Mutating a nanobody against a MIP18 family-like protein

The target is a MIP18 family-like domain-containing protein from Methanobrevibacter.

Target sequence: MSEDIVSDIRNAIYPVLDPHMGISVIDMGIVQSIDVNDGVADIVIKPTNPACMSITRVAVQVKELAGRVEGVDKVHVKIIEHAMADTLNEMINRD

Starting nanobody, numbered sequentially along the chain: QVQLQESGGGLVQPGGSLRLSCAASGTDSILLYAGWYRQAPGKERELVASIDYLGFADYAESVEGRFTISRDNVKNTLYLQMNSLKPEDTAMYYCRDFFRNSWGQGTQVTVSS

Computed backbone of the complex, before any changes:
């Protein structure tokens, strides 16, 4: 059951591209994990470079597309291994 | 909190040009991912152009080739250069900070002979 929603999320965010490479963030390994519990999707993303600010557009696009998936009520995106991770995570996850 | 202020709207003839500005202010107001929307009377608000912190931009098909989005990271300001304006471009134009999901108040663009 939750695996079906996870697959739906993965498919929904697949069109999100790394702007430098033009390759899906899924294929590049930028999306580290997708977990869904009680309608809350927790998505972990890791930039290819700890200083790369393109992760901010990736985080927004992932959050918006995942939120459109049926069965997803709320999306929490966590950026890891970025020099500004704490600040960026605080900004993107404000309700 | 971020505060967004648009400016540069006005009345212009078809074929004319305008440059919109969106100044971001407030504590920690850096525009990380931002863009312009527009809303014509009786229509839904639509995305016109977006730009990330590194300057990668995307455009709606209806404006590609005519509009250019840009940013000045020192001034923390977003710009929209609008050339070859058409009556169909008449709308209220809004600046949006995508990362914080914040909106400006809008600036009116009217293209009319």
């Amino acid at each position: 059951m939750s695996e079906d929603i996870v697959s739906d999320i993965r498919n929904a965010i697949y069109p999100v591209l790394d702007p430098h490479m033009g390759i899906s963030v899924i294929d590049m390994g930028i999306v580290q994990s997708i977990d869904v519990n009680d309608g809350v999707a927790d998505i972990v993303i890791k930039p290819t470079n700890p200083a790369c600010m393109s992760i901010t557009r990736v985080a927004v696009q992932v959050k918006e597309l995942a939120g459109r998936v049926e069965g997803v009520d709320k999306v929490h995106v966590k950026i890891i291994e970025h020099a500004m991770a704490d600040t960026l995570n605080e900004m993107i996850n404000r309700d | 909190q971020v505060q967004l202020q648009e400016s540069g709207g006005g009345l212009v003839q078809p074929g004319g040009s305008l440059r919109l500005s969106c100044a971001a202010s407030g504590t920690d107001s850096i525009l990380l991912y931002a863009g312009w929307y527009r809303q014509a009377p009786g229509k839904e608000r639509e995305l016109v152009a977006s730009i990330d912190y590194l300057g990668f931009a995307d455009y709606a098909e209806s404006v590609e080739g005519r509009f250019t989005i840009s940013r000045d990271n020192v001034k923390n300001t977003l710009y929209l250069q609008m050339n070859s304006l058409k009556p169909e471009d008449t709308a209220m134009y809004y600046c949006r900070d995508f990362f914080r999901n914040s909106w400006g108040q809008g600036t009116q663009v009217t293209v009319s002979s």

All structures and binding outcomes here are computed predictions, and none has been measured experimentally.

1. What happens if the starting design, our first incumbent, takes L54F and D58K together? In the binder's CDR2, Leu54 grazes target His20 and Ser54, while Asp58 forms a salt bridge with target Arg57. Prediction: the variant binds more weakly, and the incumbent stays. The model cannot place it reliably. Lysine would bring a positive charge near Arg57, a plausible penalty, but the larger ring at 54 may also contribute.

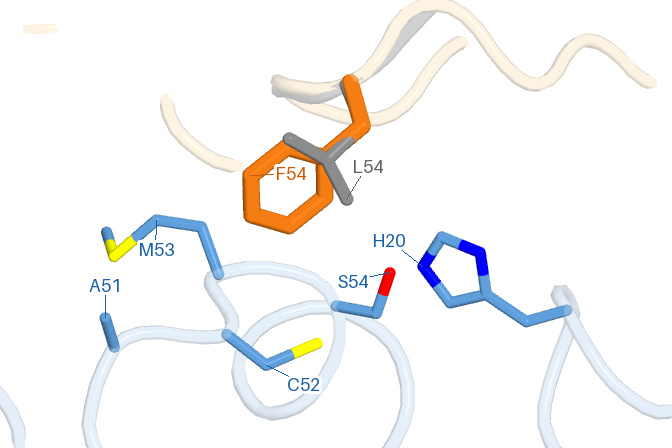
L54F near target His20, Met53 and Ser54, overlaid on the earlier pose, with the old side chain gray, the new one orange and target residues blue. Only one of the repeated predictions is pictured each time, with dashes for its possible hydrogen bonds; only those that persist from model to model count as bonds in the text.

2. Can leucine do the work of the binder's CDR1 tyrosine, through Y33L? Tyr33 lies against target Arg57 and Val60 and hydrogen-bonds to Gln61. Prediction: this variant underperforms in silico and is dropped. Its binding geometry is uncertain. Leucine remains hydrophobic but lacks both the flat ring and the hydroxyl, so it probably cannot serve this partly polar patch.

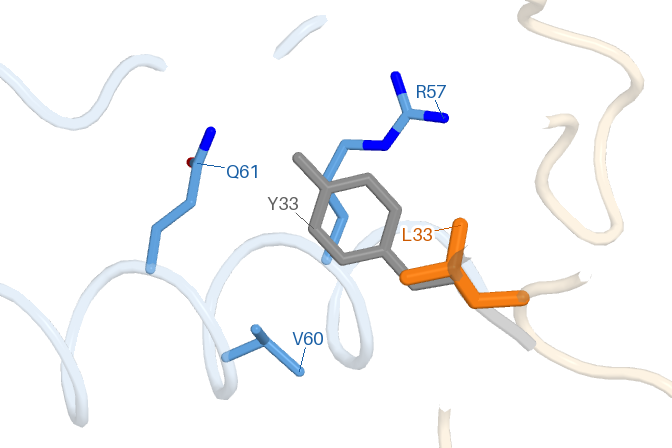
Y33L with target Arg57, Val60 and Gln61.

3. Does moving a side-chain branch matter, as in L54I? The binder's Leu54 has only glancing contact with target His20 and Ser54. Prediction: binding is essentially unchanged, so the incumbent remains. Isoleucine brushes the same residues just as lightly. Neither hydrocarbon side chain can hydrogen-bond to these polar neighbours, which may be why the model has little preference.

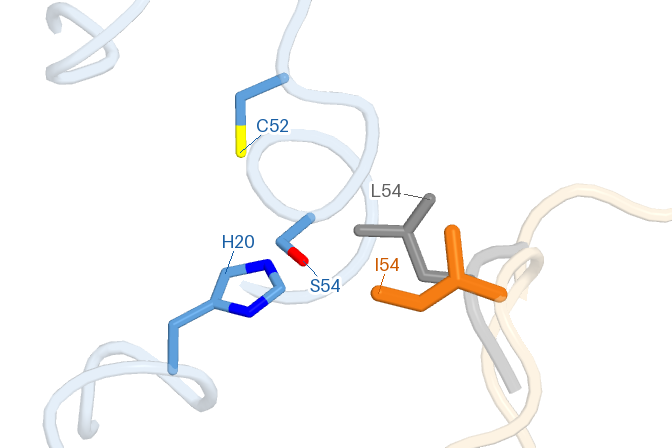
L54I beside target His20, Cys52 and Ser54.

4. How does the binder's CDR3 respond to F98H with F99L? Phe98 rests on target Val60, and Phe99 nestles among target Thr56, Val60, Leu88, Met91 and Ile92. Prediction: the variant binds more weakly and is set aside. No dependable arrangement of the complex emerges. Leucine may underfill the largely hydrophobic site around Phe99, although its effect cannot be separated from that of the more polar histidine.

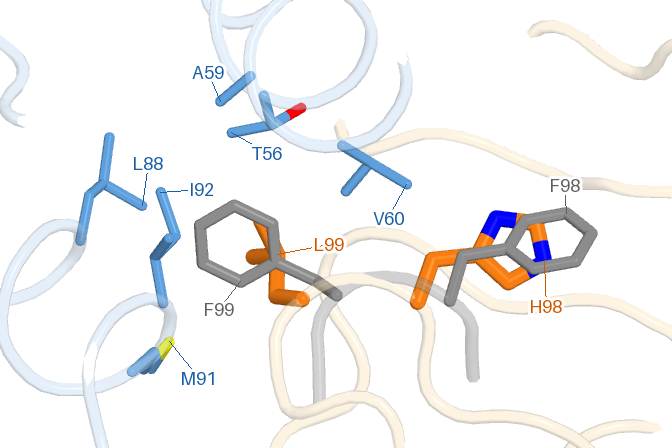
F98H and F99L with target Thr56, Val60, Leu88, Met91 and Ile92.

5. What follows from D58Y alone? The binder's Asp58 pairs its negative charge with target Arg57. Prediction: the variant underperforms by a wide margin, and the incumbent holds. The model finds no convincing way to dock it. Tyrosine can stack against arginine in some settings, but here it removes a salt bridge and adds bulk that may be hard to accommodate.

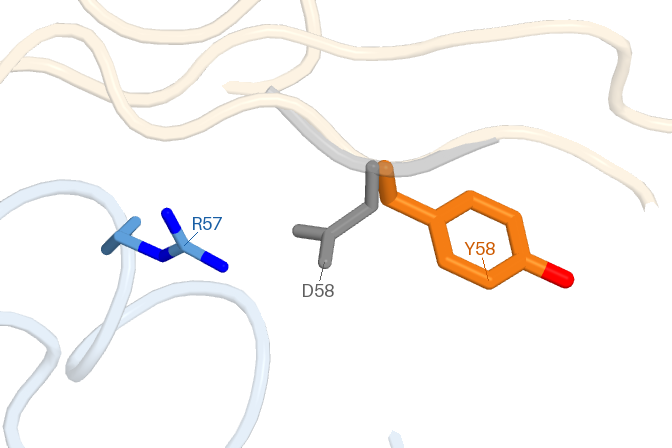
D58Y near target Arg57, superimposed on the earlier pose.

6. Suppose one acid leaves and another arrives, with D52W and F99E? The binder's Asp52 lies against target Arg57 and forms a salt bridge with it, while Phe99 occupies the site around target Leu88, Met91 and Ile92. Prediction: binding is far weaker, and neither mutation is kept. The complex has no trustworthy geometry. Either change could be responsible, since tryptophan forfeits a charge pair and glutamate would put a charge among hydrophobic side chains.

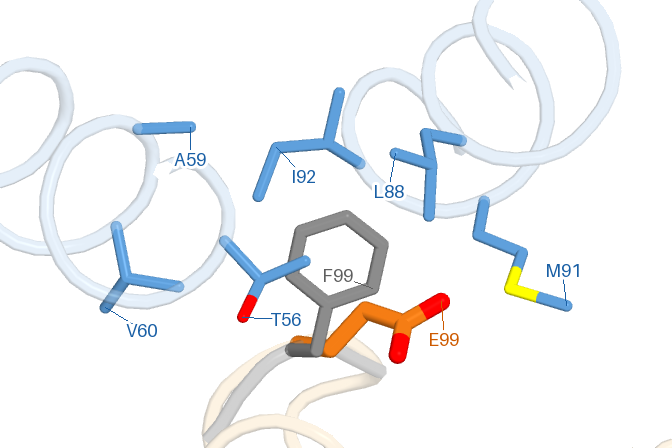
F99E, overlaid on the earlier pose, among target Thr56, Val60, Leu88, Met91 and Ile92.

7. What about a charged side chain at binder position 54, through L54E? Leu54, recall, only skims target His20 and Ser54. Prediction: the variant binds more tightly and becomes the incumbent. Glu54 hydrogen-bonds to target His20 and Ser54 and to the backbone of Met53 and Ser54, and it also leans on Met53. The binder's Asp52 gains a hydrogen bond to target Ser54 as well. The carboxylate seems to satisfy hydrogen-bond donors that leucine and isoleucine leave unused.

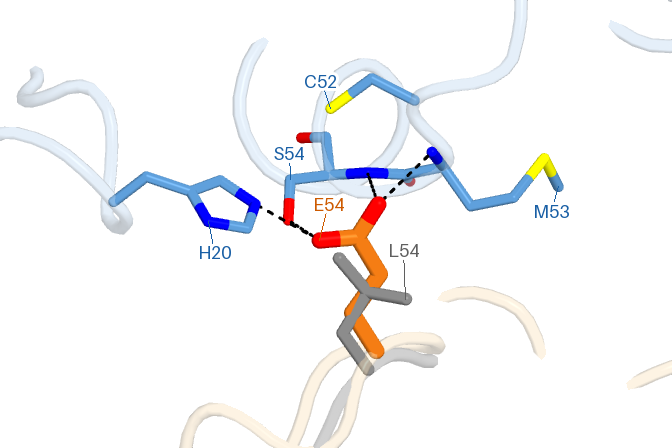
L54E with target His20, Cys52, Met53 and Ser54.

8. With Glu54 in place, what do F56M and R100L bring? The binder's Phe56, in CDR2, sits against target Pro19 and His20, and Arg100, in CDR3, now scarcely reaches target Met91. Prediction: the variant strongly outperforms the incumbent in silico, and both mutations are carried forward.

Met56 keeps the Pro19 contact, gives up His20 and makes a backbone hydrogen bond with target Arg57. Leu100 settles against Met91, while the binder's Asp52 loses its hydrogen bond to target Ser54. Leucine plausibly suits a methionine neighbour better than arginine does, and flexible Met56 may let CDR2 sit more comfortably, but the credit belongs to the pair.

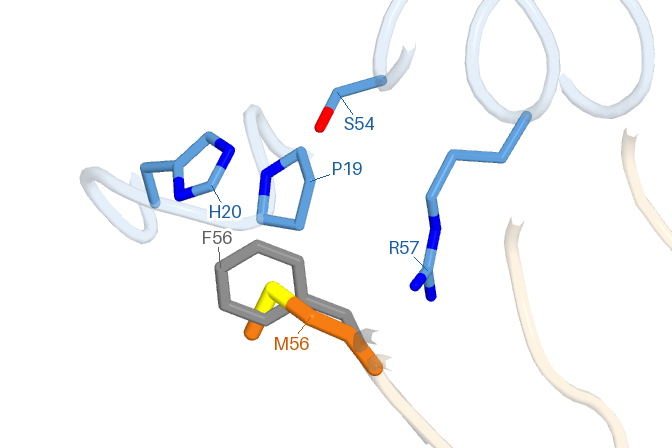
F56M beside target Pro19, His20, Ser54 and Arg57.

9. How does an acid fare at binder position 98, with F98E? The ring of Phe98 contacts target Val60. Prediction: the variant performs about level with the incumbent, which stays. Glu98 still rests on Val60, but its charge comes close to the like-charged target Glu64. The binder also loses the Glu54 contact with Met53 and the Met56 backbone hydrogen bond to Arg57. The contacts do not explain why this costs so little, though the result suggests that the ring is dispensable.

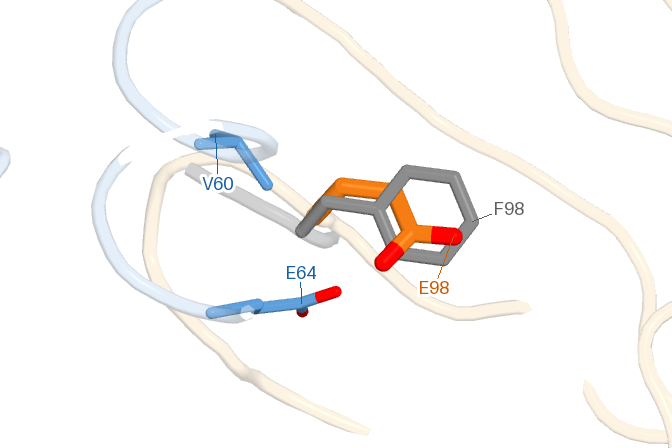
F98E with target Val60 and Glu64.

10. What if one side chain shrinks and another lengthens, with Y33V and D52E? The binder's Tyr33 touches target Arg57 and Val60 and hydrogen-bonds to Gln61, while Asp52 forms a salt bridge with that same arginine. Prediction: this variant binds much more weakly and is discarded. Its placement on the target is unresolved. Valine lacks tyrosine's ring and hydroxyl, as leucine did. Glutamate preserves the charge but might misposition it, something this pairing cannot establish.

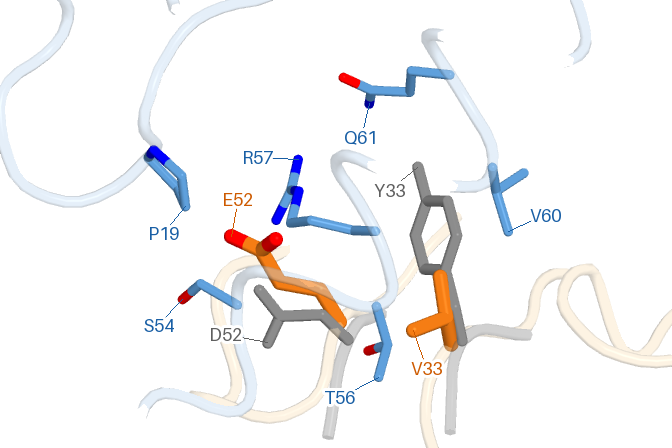
Y33V and D52E, laid onto the earlier pose, near target Ser54, Arg57, Val60 and Gln61.

11. What happens when F99G removes a side chain altogether? The binder's Phe99 reaches target Thr56, Val60, Leu88, Met91 and Ile92. Prediction: the variant underperforms severely, leaving the incumbent in place. The model no longer settles on a credible complex. Glycine would leave the hydrophobic site empty and could loosen CDR3, and this single mutation points to Phe99 as an anchor.

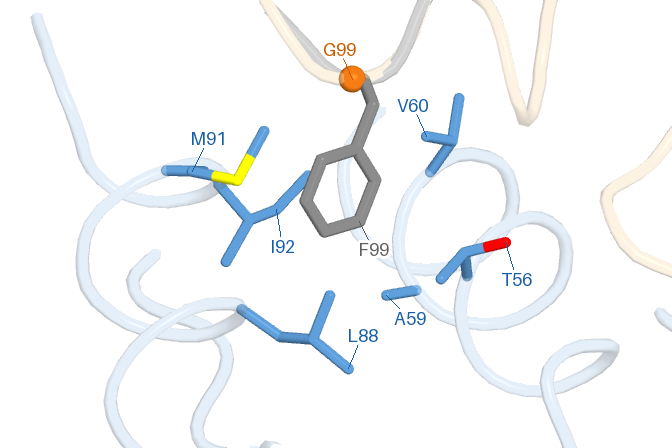
F99G, superimposed on the earlier pose, with target Thr56, Val60, Leu88, Met91 and Ile92.

12. And a flexible, nonpolar chain at binder position 98, through F98M? Phe98 still lies against target Val60. Prediction: the variant outperforms the incumbent and takes its place. Met98 makes only faint contact with Val60, so the contacts do not account for the gain. Taken with the neutral result for glutamate, this suggests that close packing here matters little.

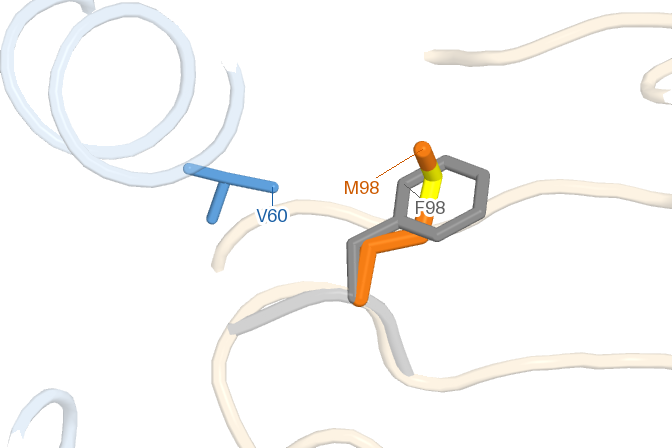
F98M next to target Val60.

13. How do β-branched side chains behave in CDR3, with F99I and L100V? The binder's Phe99 fills its site between target Thr56, Val60, Leu88, Met91 and Ile92, and Leu100 now touches both Met91 and Arg94. Prediction: binding is much weaker, so both mutations are rejected.

Ile99 retains Thr56, Met91 and Ile92 but misses Val60 and Leu88, and Val100 keeps only Met91. Farther away, the binder's Leu32 loses its backbone hydrogen bond to target Thr56, and Glu54 stops nestling against target Met53 and Ser54. The smaller pair apparently lacks the necessary reach and may shift the whole binder.

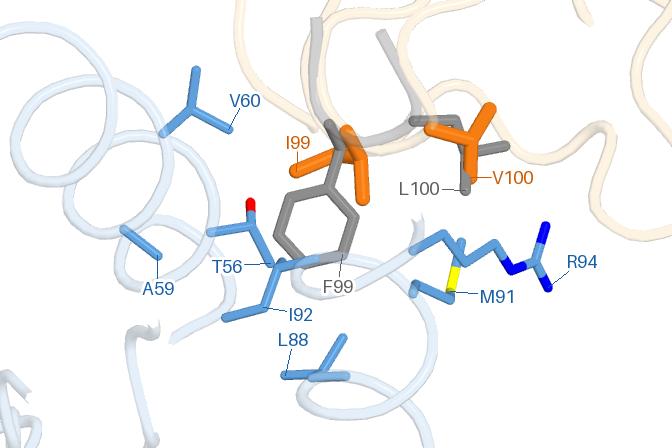
F99I and L100V with target Val60, Leu88, Met91, Ile92 and Arg94.

14. Can a neutral, polar side chain serve at binder position 99, as in F99N? Phe99 is surrounded by target Thr56, Val60, Leu88, Met91 and Ile92. Prediction: the variant falls far below the incumbent in silico and is not retained. It cannot be positioned with confidence. Asparagine is smaller, and its amide would find few hydrogen-bond partners here. Every replacement tried at 99 is consistent with a need for a large hydrophobic group.

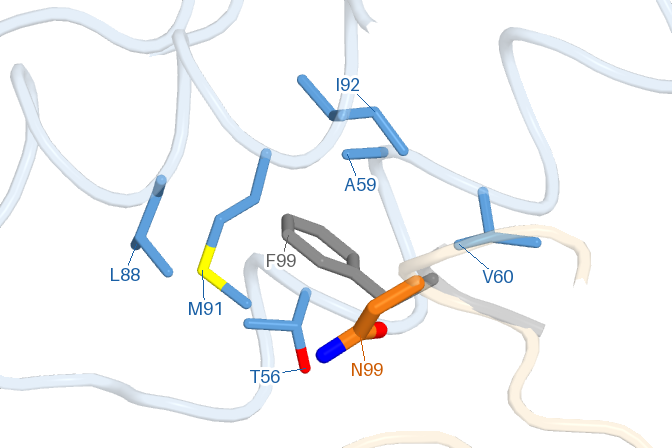
F99N, overlaid on the earlier pose, among target Thr56, Val60, Leu88, Met91 and Ile92.

15. What does D58G do to the current incumbent? The binder's Asp58 still holds its salt bridge with target Arg57. Prediction: the variant binds more weakly, and Asp58 stays. Gly58 makes no persistent contact with the target. Since glycine adds no bulk, the lost charge pair is the likeliest cause, and it is a loss shared by the lysine and tyrosine variants.

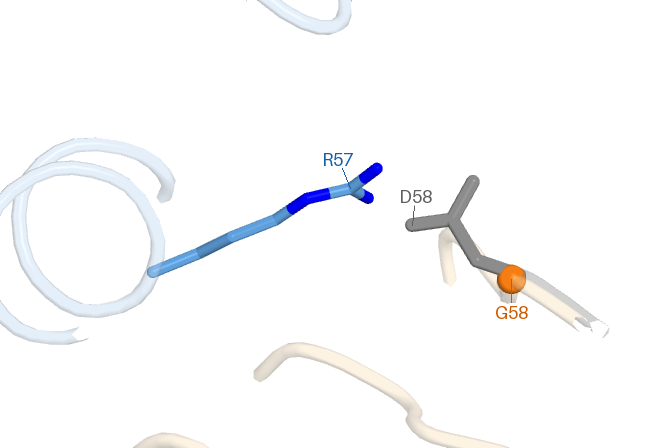
D58G beside target Arg57.

16. What if E54L and L100R restore two starting residues while Met56 and Met98 remain? The binder's Glu54 hydrogen-bonds with target His20, Met53 and Ser54, and Leu100 rests against target Met91 and Arg94. Prediction: the variant underperforms, and the incumbent is retained.

Leu54 merely grazes His20 and Ser54, and Arg100 hardly meets Met91. A salt bridge between the binder's Asp28 and target Arg94 also disappears. Losing the Glu54 hydrogen bonds probably hurts, in line with variant 7, and Arg100 may be unwelcome near the positive Arg94, though its share is not isolated.

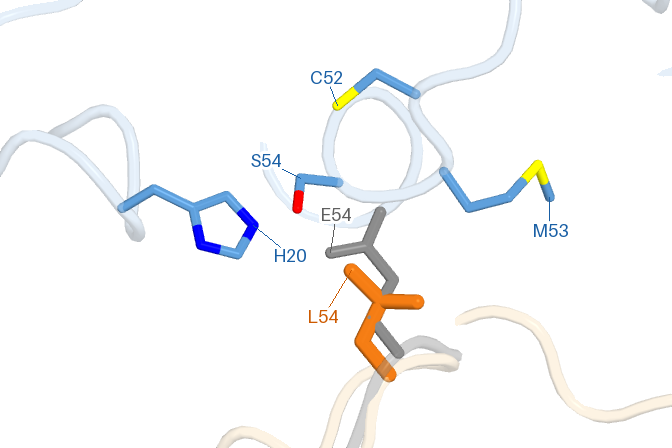
E54L with target His20, Cys52, Met53 and Ser54.

The best design overall is variant 12, carrying L54E, F56M, F98M and R100L. It is predicted to bind far more tightly than the starting nanobody, with a confidently modelled interface.

Final sequence: QVQLQESGGGLVQPGGSLRLSCAASGTDSILLYAGWYRQAPGKERELVASIDYEGMADYAESVEGRFTISRDNVKNTLYLQMNSLKPEDTAMYYCRDMFLNSWGQGTQVTVSS

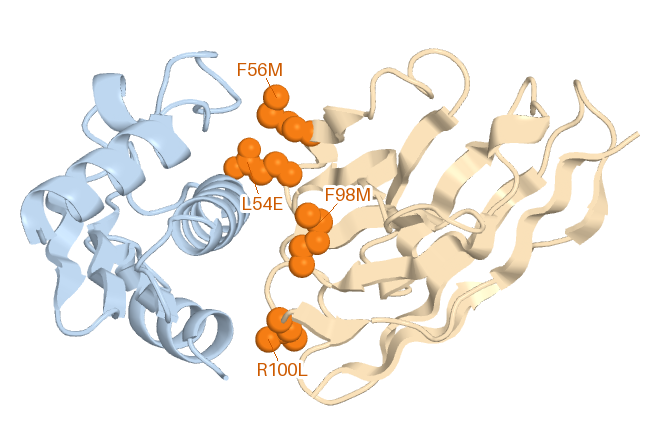
The final complex, with the target pale blue, the binder pale orange and the side chains that differ from the start as orange spheres.

So what does this target want? The predictions favor a large hydrophobic anchor, the binder's Phe99, among target Thr56, Val60, Leu88, Met91 and Ile92. Around target Arg57, they favor the binder's acidic Asp52 and Asp58, with Tyr33 offering a ring and a hydrogen bond to Gln61. The evidence for Asp52 is less direct, as it was never mutated alone. At binder position 54, they favor glutamate to accept hydrogen bonds around target His20, Met53 and Ser54.

Met56 and Leu100 are favored as a pair, facing target Pro19 and Met91 respectively, while position 98 is more permissive and does best with methionine. The binder's Asp28, Leu32, Tyr53 and Arg96 also contact the target, at Arg94, Thr56, Met53 and Glu64 respectively, but their importance is untested. The predictions argue against smaller or polar residues at 99, aliphatic replacements for Tyr33, a purely hydrophobic side chain at 54, and giving up negative charge beside target Arg57.